Student: One glutamate stands out on this target, because both chains of the starting antibody reach for it. The target is a hydrolase from Hymenobacter lapidiphilus, possibly only one domain of it, and the binder is an antibody Fv. These are the sequences.
Target: MTPNRHGNYPCPCCGFYTLETPPDNTFDICPVCFWEDDGVQLGNPTYAGGANMLSLEQARQHFAQHGSCEPGMQPHVRRPLADELPD
Starting design: VH: EVQLLESGGGLVQPGGSLRLSCAASGFTDDNYYMNWVRQAPGKGLEWVSSIKVGSDITYYADSLKGRFTISRDNSKNTLYLQMNSLRAEDTAVYYCARRKKTPIDIWGQGTLVTVSS VL: QSVLTQPPSASGTPGQRVTISCTGTSSNIGAGNSVSWYQQLPGTAPKLLIYGNNKRPSGVPNRFSGSKSGTSASLAISGLRSEDFADYYCGTIDSKNRQYVFGGGTRLEIK

Predicted starting complex, target first:
Amino acid sequence: MTPNRHGNYPCPCCGFYTLETPPDNTFDICPVCFWEDDGVQLGNPTYAGGANMLSLEQARQHFAQHGSCEPGMQPHVRRPLADELPD
Amino acid sequence: EVQLLESGGGLVQPGGSLRLSCAASGFTDDNYYMNWVRQAPGKGLEWVSSIKVGSDITYYADSLKGRFTISRDNSKNTLYLQMNSLRAEDTAVYYCARRKKTPIDIWGQGTLVTVSS
Amino acid sequence: QSVLTQPPSASGTPGQRVTISCTGTSSNIGAGNSVSWYQQLPGTAPKLLIYGNNKRPSGVPNRFSGSKSGTSASLAISGLRSEDFADYYCGTIDSKNRQYVFGGGTRLEIK
């Protein structure tokens, strides 16, 4: 996994470079989409019910359509910062 | 900077109830968990409960299930622990604490709860 | 009983090196969940000493170091000083139930 020029890594859900280390069961919560890095859900993208109620596949679709990883999370997220963009 | 200040501790009789509060300041996002951690006199740290900020997801230590309730008032950025049916073994200093990723990185000073006749 | 097992005490003399072990299970340290260490000086709240298995927060001297292997973690303190008299706790997340767990704590004595 390749970081952007600022040393940040992509969130598995939204793709913005919000993570300080590769997503690897870190329990980090993405500030852009609110996805929590759960290694079980990362390794099994169809698995719902981990740290996130939706599976990774469902969360990606929900983010694309609604701007957060799950229903009801949009008040808690923000737009990506300049150093959180891909190169 | 995040700062945490607990209040609401005191002396209470067995079977009584008490609500702890934790005022938080300096928060710039919602991507963390808030926690209660307790320490009985002369004993080690015991995690009590956590709540994921931004959602209603809560977790409790198995030994405390059903007697304690963690909650948060988002508008006041205040964490609560409602403690019911208190027992002598609940006597402890109760710390409010933030967990971001895996570490509990910010701790309050603690508030003492004494359960005694 | 703690999910994470630590020796109840450790001791050393000024200038020496001491290690404190933390033994977990396959559902926490063995699941790859990173380990944190906390220092509690007498009469004070705990503070974060080590995170991410081996990383130090700002202000923590480099004589404190951490490591993890298999289902166990270790805190090493080199160049012991009298101010290192404290209780030390390991902590991590248990993936079985997503609860946080601490070790039982280790009282470090400086002789």
How should I read the site, and how far can I trust what is said about it?

Tutor: Nothing here has been measured in a laboratory: the structures are computed, and each effect is judged by how favorably a structure prediction model rates the interface. Whether any of these antibodies really binds is unknown. Residues are numbered sequentially along each chain.

Your glutamate is the target's Glu36. In the starting model, heavy Tyr33 hydrogen-bonds to it, while heavy Lys52 and light Arg98 form salt bridges with it. Arg98 also pairs with the target's Asp38, and heavy Lys101 with its Glu20. Beside these acids lies a greasy patch: light Asn33, Ile93 and Arg98 rest against the target's Phe27, and heavy Asn31 and Tyr33 lie on its Ile29. At one edge, heavy Asp30 hydrogen-bonds to the target's His76.

Student: Let me start in CDR-H1 of the heavy chain, with p.Asn31Leu. What happens when that polar side chain becomes a greasy one?

Tutor: The mutant scores below the starting design, so the baseline stays as it is. Asn31 hydrogen-bonds to the backbone of the target's Ile29 and lies against that residue. Leu31 touches the target's Phe34 instead, and neighboring heavy Asp30 loses its hydrogen bond to His76. A likely reason is that leucine cannot replace the lost hydrogen bond, and one new nonpolar contact is too little in return.

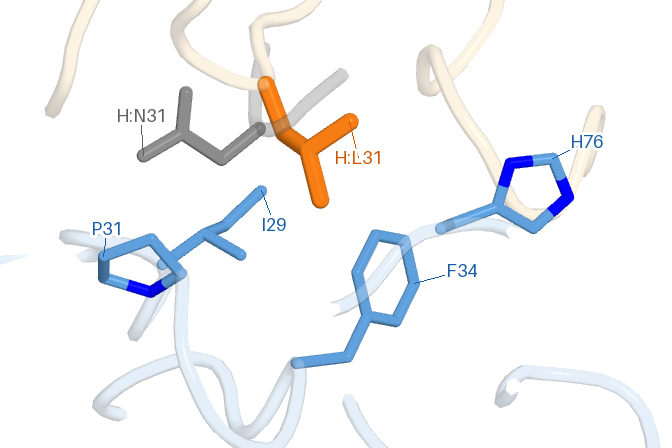
Heavy p.Asn31Leu, with the old side chain in gray, the new one in orange, and the target's Ile29, Pro31, Phe34 and His76 in blue. Each close-up shows one of several predicted models, with close polar atoms joined by dashes; the discussion ignores those that don't recur across predictions.

Student: Two positions along the same heavy loop is Tyr33. How does p.Tyr33Lys fare?

Tutor: It is predicted to make next to no difference, and the baseline is kept. The tyrosine touches the target's Ile29 and Glu36 and hydrogen-bonds to Glu36. The lysine still touches Ile29 and forms a salt bridge with Glu36, so a positive charge probably stands in for the lost hydrogen bond. The pose shifts as well: heavy Arg99 gains a salt bridge with Glu36, while light Arg98 gives up its own with that residue.

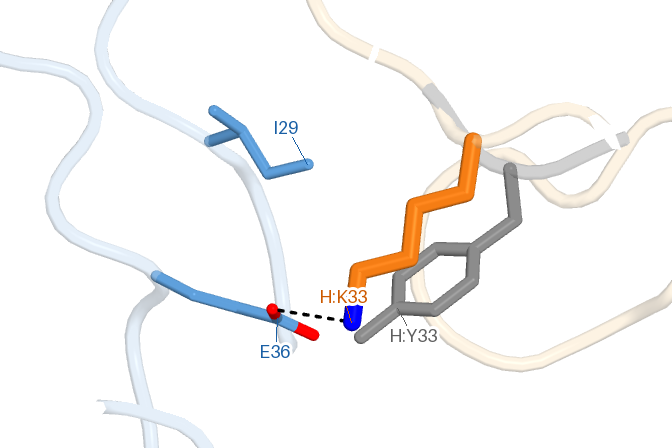
Heavy p.Tyr33Lys beside the target's Ile29 and Glu36.

Student: On the light chain, CDR-L3 has a small serine at position 95. What about p.Ser95Asn?

Tutor: This one comes out ahead in the prediction and becomes the new baseline. Ser95 only grazes the target's Asn25 and Phe27, whereas Asn95 hydrogen-bonds to Asn25. The longer polar side chain presumably reaches a polar partner that serine does not.

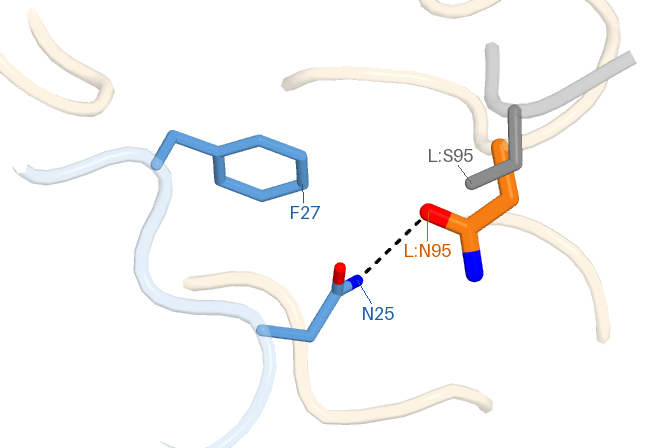
Light p.Ser95Asn near the target's Asn25 and Phe27.

Student: Now a pair in the heavy chain: p.Tyr33Trp in CDR-H1 with p.Ser55Leu in CDR-H2. Both new side chains are bulkier and less polar.

Tutor: The double mutant is a far poorer predicted binder, and the baseline is unchanged. In that baseline, Tyr33 touches the target's Ile29 and Glu36 and hydrogen-bonds to the glutamate, while Ser55 sits against the target's Met73. With both mutations in place, the model cannot settle on a reliable placement, so there are no new contacts to read. The added bulk may be hard to fit, but the pair cannot show which mutation does the harm.

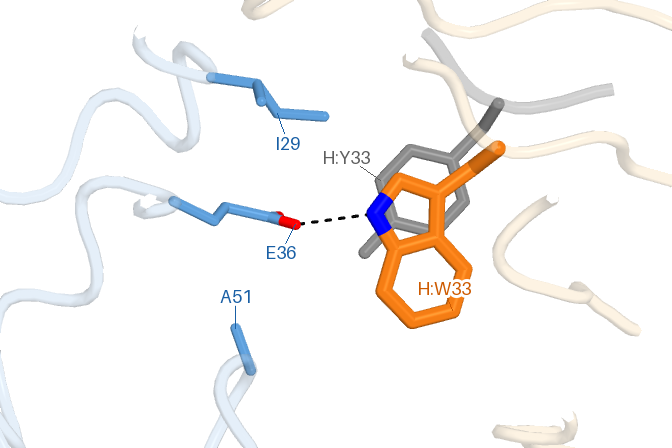
Heavy p.Tyr33Trp, shown with the target's Ile29, Glu36 and Ala51.

Student: Does heavy p.Asn31Leu behave differently now that the baseline carries light Asn95?

Tutor: No, it is again predicted to weaken binding, and the baseline stands. This time Leu31 has no steady contact with the target at all. The hydrogen bond to Ile29's backbone is gone, heavy Asp30 loses its contacts with His76, and heavy Lys52 no longer lies against Glu36. The inference from the first mutant still holds: a nonpolar side chain gives up a polar contact here and needs greasy partners to make up for it.

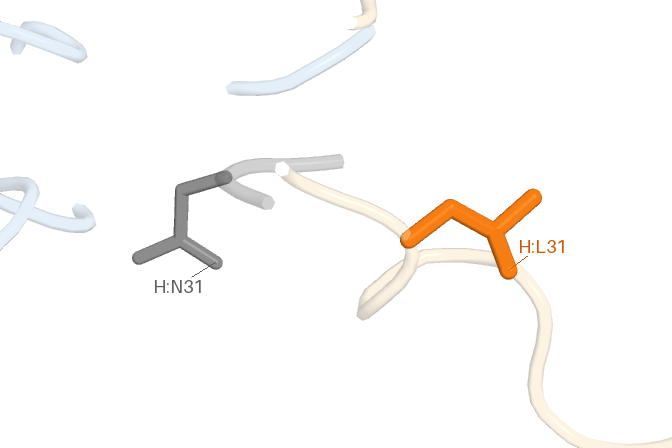
Heavy p.Asn31Leu, with the old binder laid onto the new pose; no target residue is close enough to be drawn.

Student: What if heavy position 31 stays polar but shrinks, as p.Asn31Ser, together with p.Arg98Leu in the light chain's CDR-L3?

Tutor: That combination falls far behind in the prediction, and the baseline is retained. Arg98 forms salt bridges with the target's Glu36 and Asp38 and rests against its Phe27 and Ala51, while Asn31 holds Ile29 as before. The mutant has no dependable modelled pose. Leucine has no charge to offer two acids, which is a plausible part of the loss, but the serine came along too, so the blame cannot be divided.

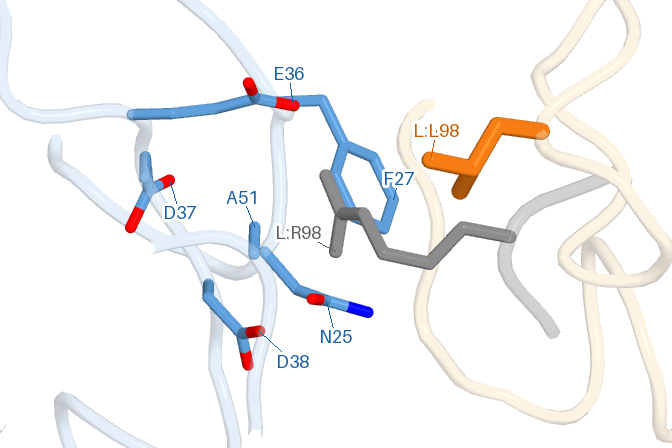
Light p.Arg98Leu, with the target's Asn25, Phe27, Glu36, Asp37, Asp38 and Ala51.

Student: Next is a gentler pair: heavy p.Asp30Asn in CDR-H1 and light p.Ile93Val in CDR-L3.

Tutor: The pair scores above the baseline and replaces it. Asp30 touches His76 and hydrogen-bonds to it; Asn30 hydrogen-bonds to that residue's backbone and also lies against Phe34. Val93 keeps the contact with Phe27 that Ile93 had, as a slightly smaller nonpolar side chain might. Elsewhere, heavy Lys101 loses a salt bridge with the target's Asp28. The contacts do not fully explain the gain, and it belongs to the two mutations jointly.

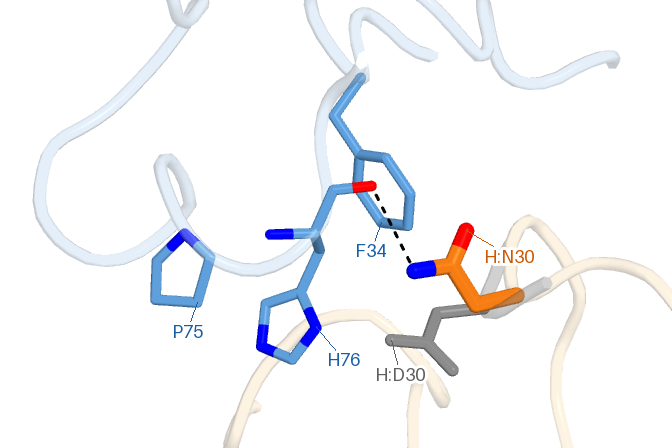
Heavy p.Asp30Asn near the target's Phe34, Pro75 and His76.

Student: Here is heavy p.Asn31Leu once more, this time with p.Pro103Glu in CDR-H3.

Tutor: Together they are predicted to strengthen binding, and this double mutant is the new baseline. Leu31 now lies against three target residues, Ile29, Pro31 and Phe34. Those nonpolar neighbors may repay the lost hydrogen bond, as they did not in the two earlier backgrounds. Position 103 has no steady contact with the target as proline or as glutamate, so its share is unclear. The background also differs by Asn30 and Val93, and no mutant separates these influences.

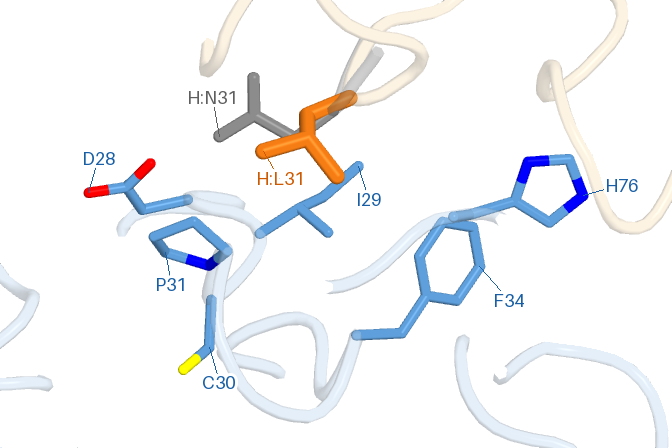
Heavy p.Asn31Leu among the target's Asp28, Ile29, Cys30, Pro31, Phe34 and His76.

Student: Suppose the new leucine becomes methionine, p.Leu31Met, while CDR-H2 changes by p.Lys52Gln, both in the heavy chain.

Tutor: This mutant is expected to hurt binding badly, so the baseline stays. Lys52 forms a salt bridge with Glu36 and sits against Phe34. Gln52 turns up elsewhere, touching the target's Gly50 and hydrogen-bonding to its backbone, and Met31 finds no steady contact. The whole pose is different. Glutamine is polar but uncharged, so it cannot replace the salt bridge; that may matter, though the two mutations are not separated.

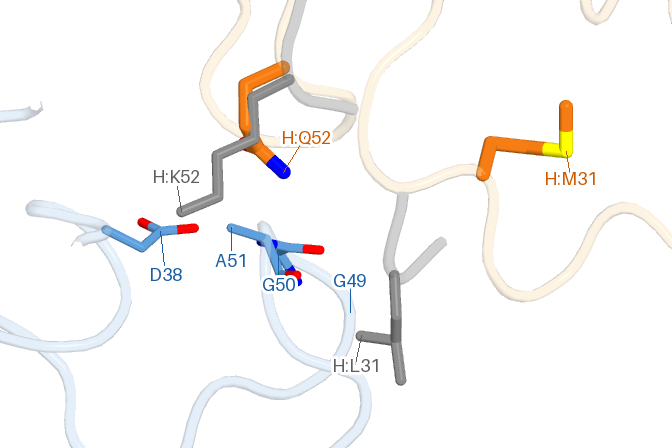
Heavy p.Lys52Gln and p.Leu31Met, with the old binder laid onto the new pose near the target's Asp38, Gly49, Gly50 and Ala51.

Student: And p.Leu31Asn, going back to the original residue, paired with p.Lys52Tyr in the same heavy chain?

Tutor: It lands far below the baseline, which is kept. Asn31 recovers its hydrogen bond to Ile29's backbone, and Tyr52 lies against Phe34 and His76. Even so, the salt bridge with Glu36 is lost and the pose changes again. Tyrosine has no positive charge to give that acid, which fits the glutamine result, but here too position 31 changed at the same time.

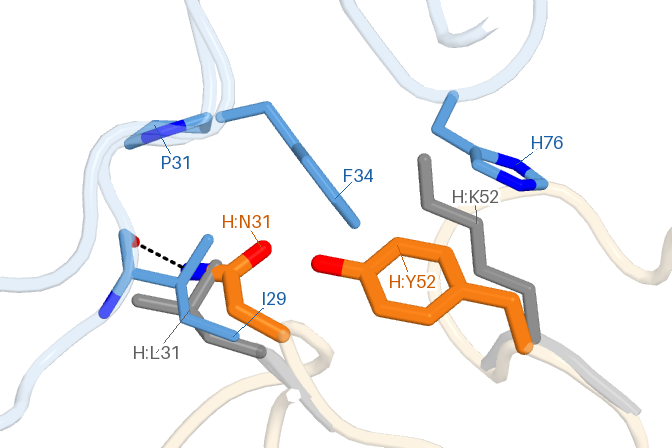
Heavy p.Lys52Tyr and p.Leu31Asn, with the old binder laid onto the new pose near the target's Ile29, Pro31, Phe34 and His76.

Student: Further along CDR-H2, what does heavy p.Ile57Thr do?

Tutor: The prediction is essentially level, and the baseline does not change. Ile57 only brushes the target's Ala51, and Thr57 makes no steady contact. With so little touching to begin with, there is probably little to lose.

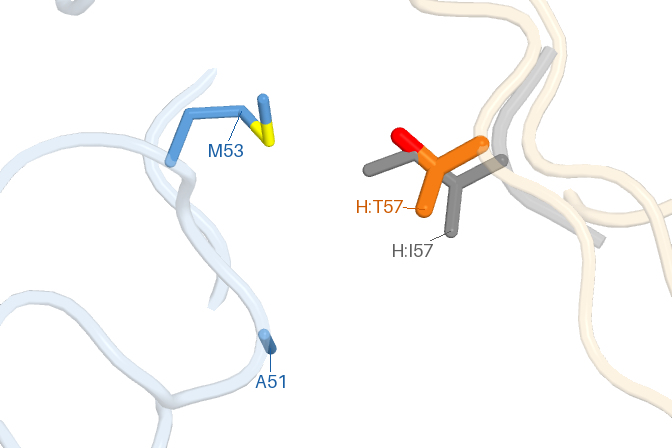
Heavy p.Ile57Thr near the target's Ala51 and Met53.

Student: In the light chain's CDR-L3, Gln99 follows that important-looking arginine. What about p.Gln99Gly?

Tutor: It is a better predicted binder and becomes the baseline. Position 99 has no steady contact with the target before or after, so any benefit must be indirect. The backbone of light Gly32 gains a hydrogen bond to Asn25, and Arg98 now rests against Gly50 rather than Phe27. On the other side of the ledger, heavy Asn30 loses a hydrogen bond to His76. Removing a side chain may give the neighbors room, but the contacts do not settle the matter.

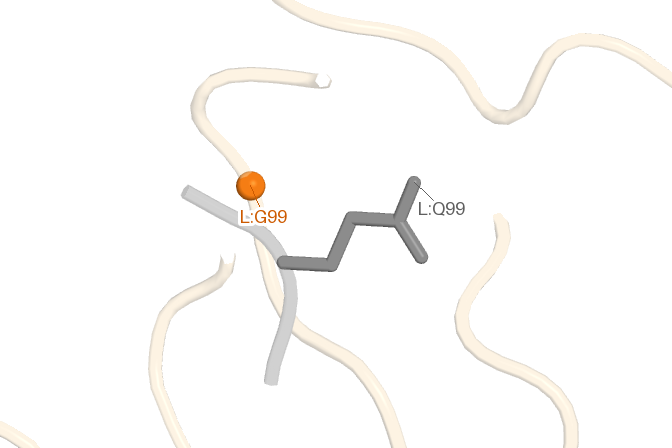
Light p.Gln99Gly, where no target residue is close enough to be drawn.

Student: Two glycines now gain side chains: heavy p.Gly54Val in CDR-H2 and light p.Gly32His in CDR-L1.

Tutor: Taken together, they leave the prediction about where it was, and the baseline holds. Gly54's backbone hydrogen-bonds to His76; Val54's backbone bonds to the target's Gln74 instead, and its side chain lies against Phe34 and Met73. His32 keeps the backbone hydrogen bond to Asn25. New contacts seem to offset lost ones, though opposing effects of the two mutations could be hidden.

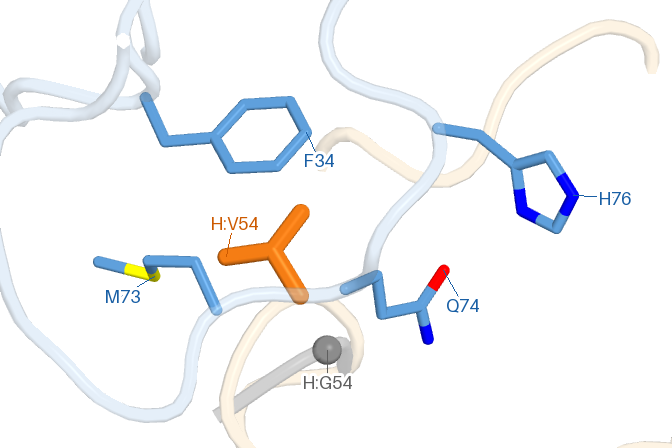
Heavy p.Gly54Val with the target's Phe34, Met73, Gln74 and His76.

Student: CDR-H3 of the heavy chain has an arginine at 99. How does p.Arg99Pro do?

Tutor: It comes out far behind in the prediction, and the baseline remains. Arg99 merely skims Phe27 and Glu36, yet with Pro99 the model finds no trustworthy pose. Losing a positive charge near an acid may contribute, but contacts this light do not explain so large a drop.

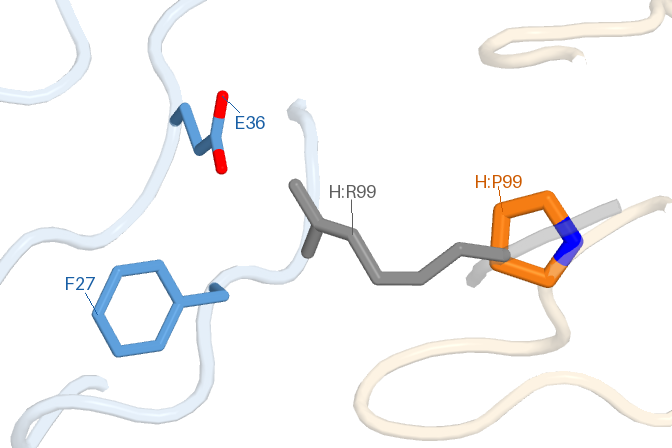
Heavy p.Arg99Pro, with the mutant laid onto the earlier design's pose near the target's Phe27 and Glu36.

Student: Last question on single positions: heavy p.Val53Ala, in CDR-H2?

Tutor: That mutation is predicted to weaken binding, so the baseline is not replaced. Val53 is only loosely near Phe34, and Ala53 actually sits against it. Heavy Asn30 also regains contact with His76. However, Leu31 loses Ile29 and Pro31, and Lys52 loses its contact with Phe34. The smaller side chain may support the neighboring greasy contacts less well.

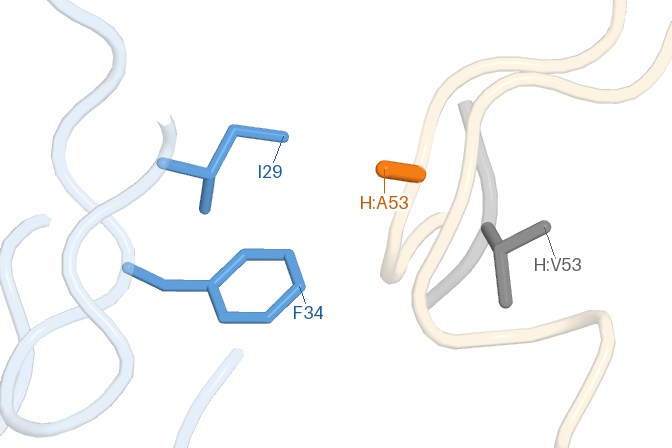
Heavy p.Val53Ala near the target's Ile29 and Phe34.

Student: Which design finishes on top, then?

Tutor: The one carrying heavy Asn30, Leu31 and Glu103 with light Val93, Asn95 and Gly99. It is predicted to be far better than the starting design, and its modelled interface is confident.
Final design: VH: EVQLLESGGGLVQPGGSLRLSCAASGFTDNLYYMNWVRQAPGKGLEWVSSIKVGSDITYYADSLKGRFTISRDNSKNTLYLQMNSLRAEDTAVYYCARRKKTEIDIWGQGTLVTVSS VL: QSVLTQPPSASGTPGQRVTISCTGTSSNIGAGNSVSWYQQLPGTAPKLLIYGNNKRPSGVPNRFSGSKSGTSASLAISGLRSEDFADYYCGTVDNKNRGYVFGGGTRLEIK

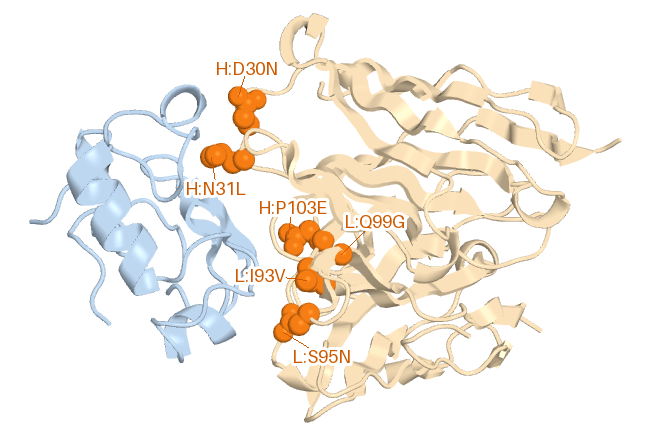
The whole final complex, with the target in pale blue, the binder in pale orange, and the side chains that differ from the start as orange spheres.

Student: So what does this target want from a binder?

Tutor: The predictions favor positive charge facing its acids. Lysine at heavy 52 pairs with Glu36, and both replacements fall far behind, though each came with a change at 31. Arginine at light 98 pairs with Asp38 in the final model; its one replacement, leucine, also came with a partner. Heavy 33 accepts tyrosine or lysine, both of which can engage Glu36, while tryptophan there is doubtful. Keeping arginine at heavy 99 is favored over proline.

Around Ile29, Pro31 and Phe34, leucine at heavy 31 pays off only when it reaches all three, and valine at heavy 53 is preferred to alanine. A small nonpolar residue at light 93 suits Phe27. At the edge by Asn25, light Asn33 offers a hydrogen bond, as does the backbone of Gly32. Asparagine at light 95 beats serine, although its own bond to Asn25 is not among the final model's main contacts. Glycine at light 99 helps without touching the target.

What to avoid, on these predictions, is giving up charge opposite the acids, or burying a greasy side chain where it finds no greasy partner.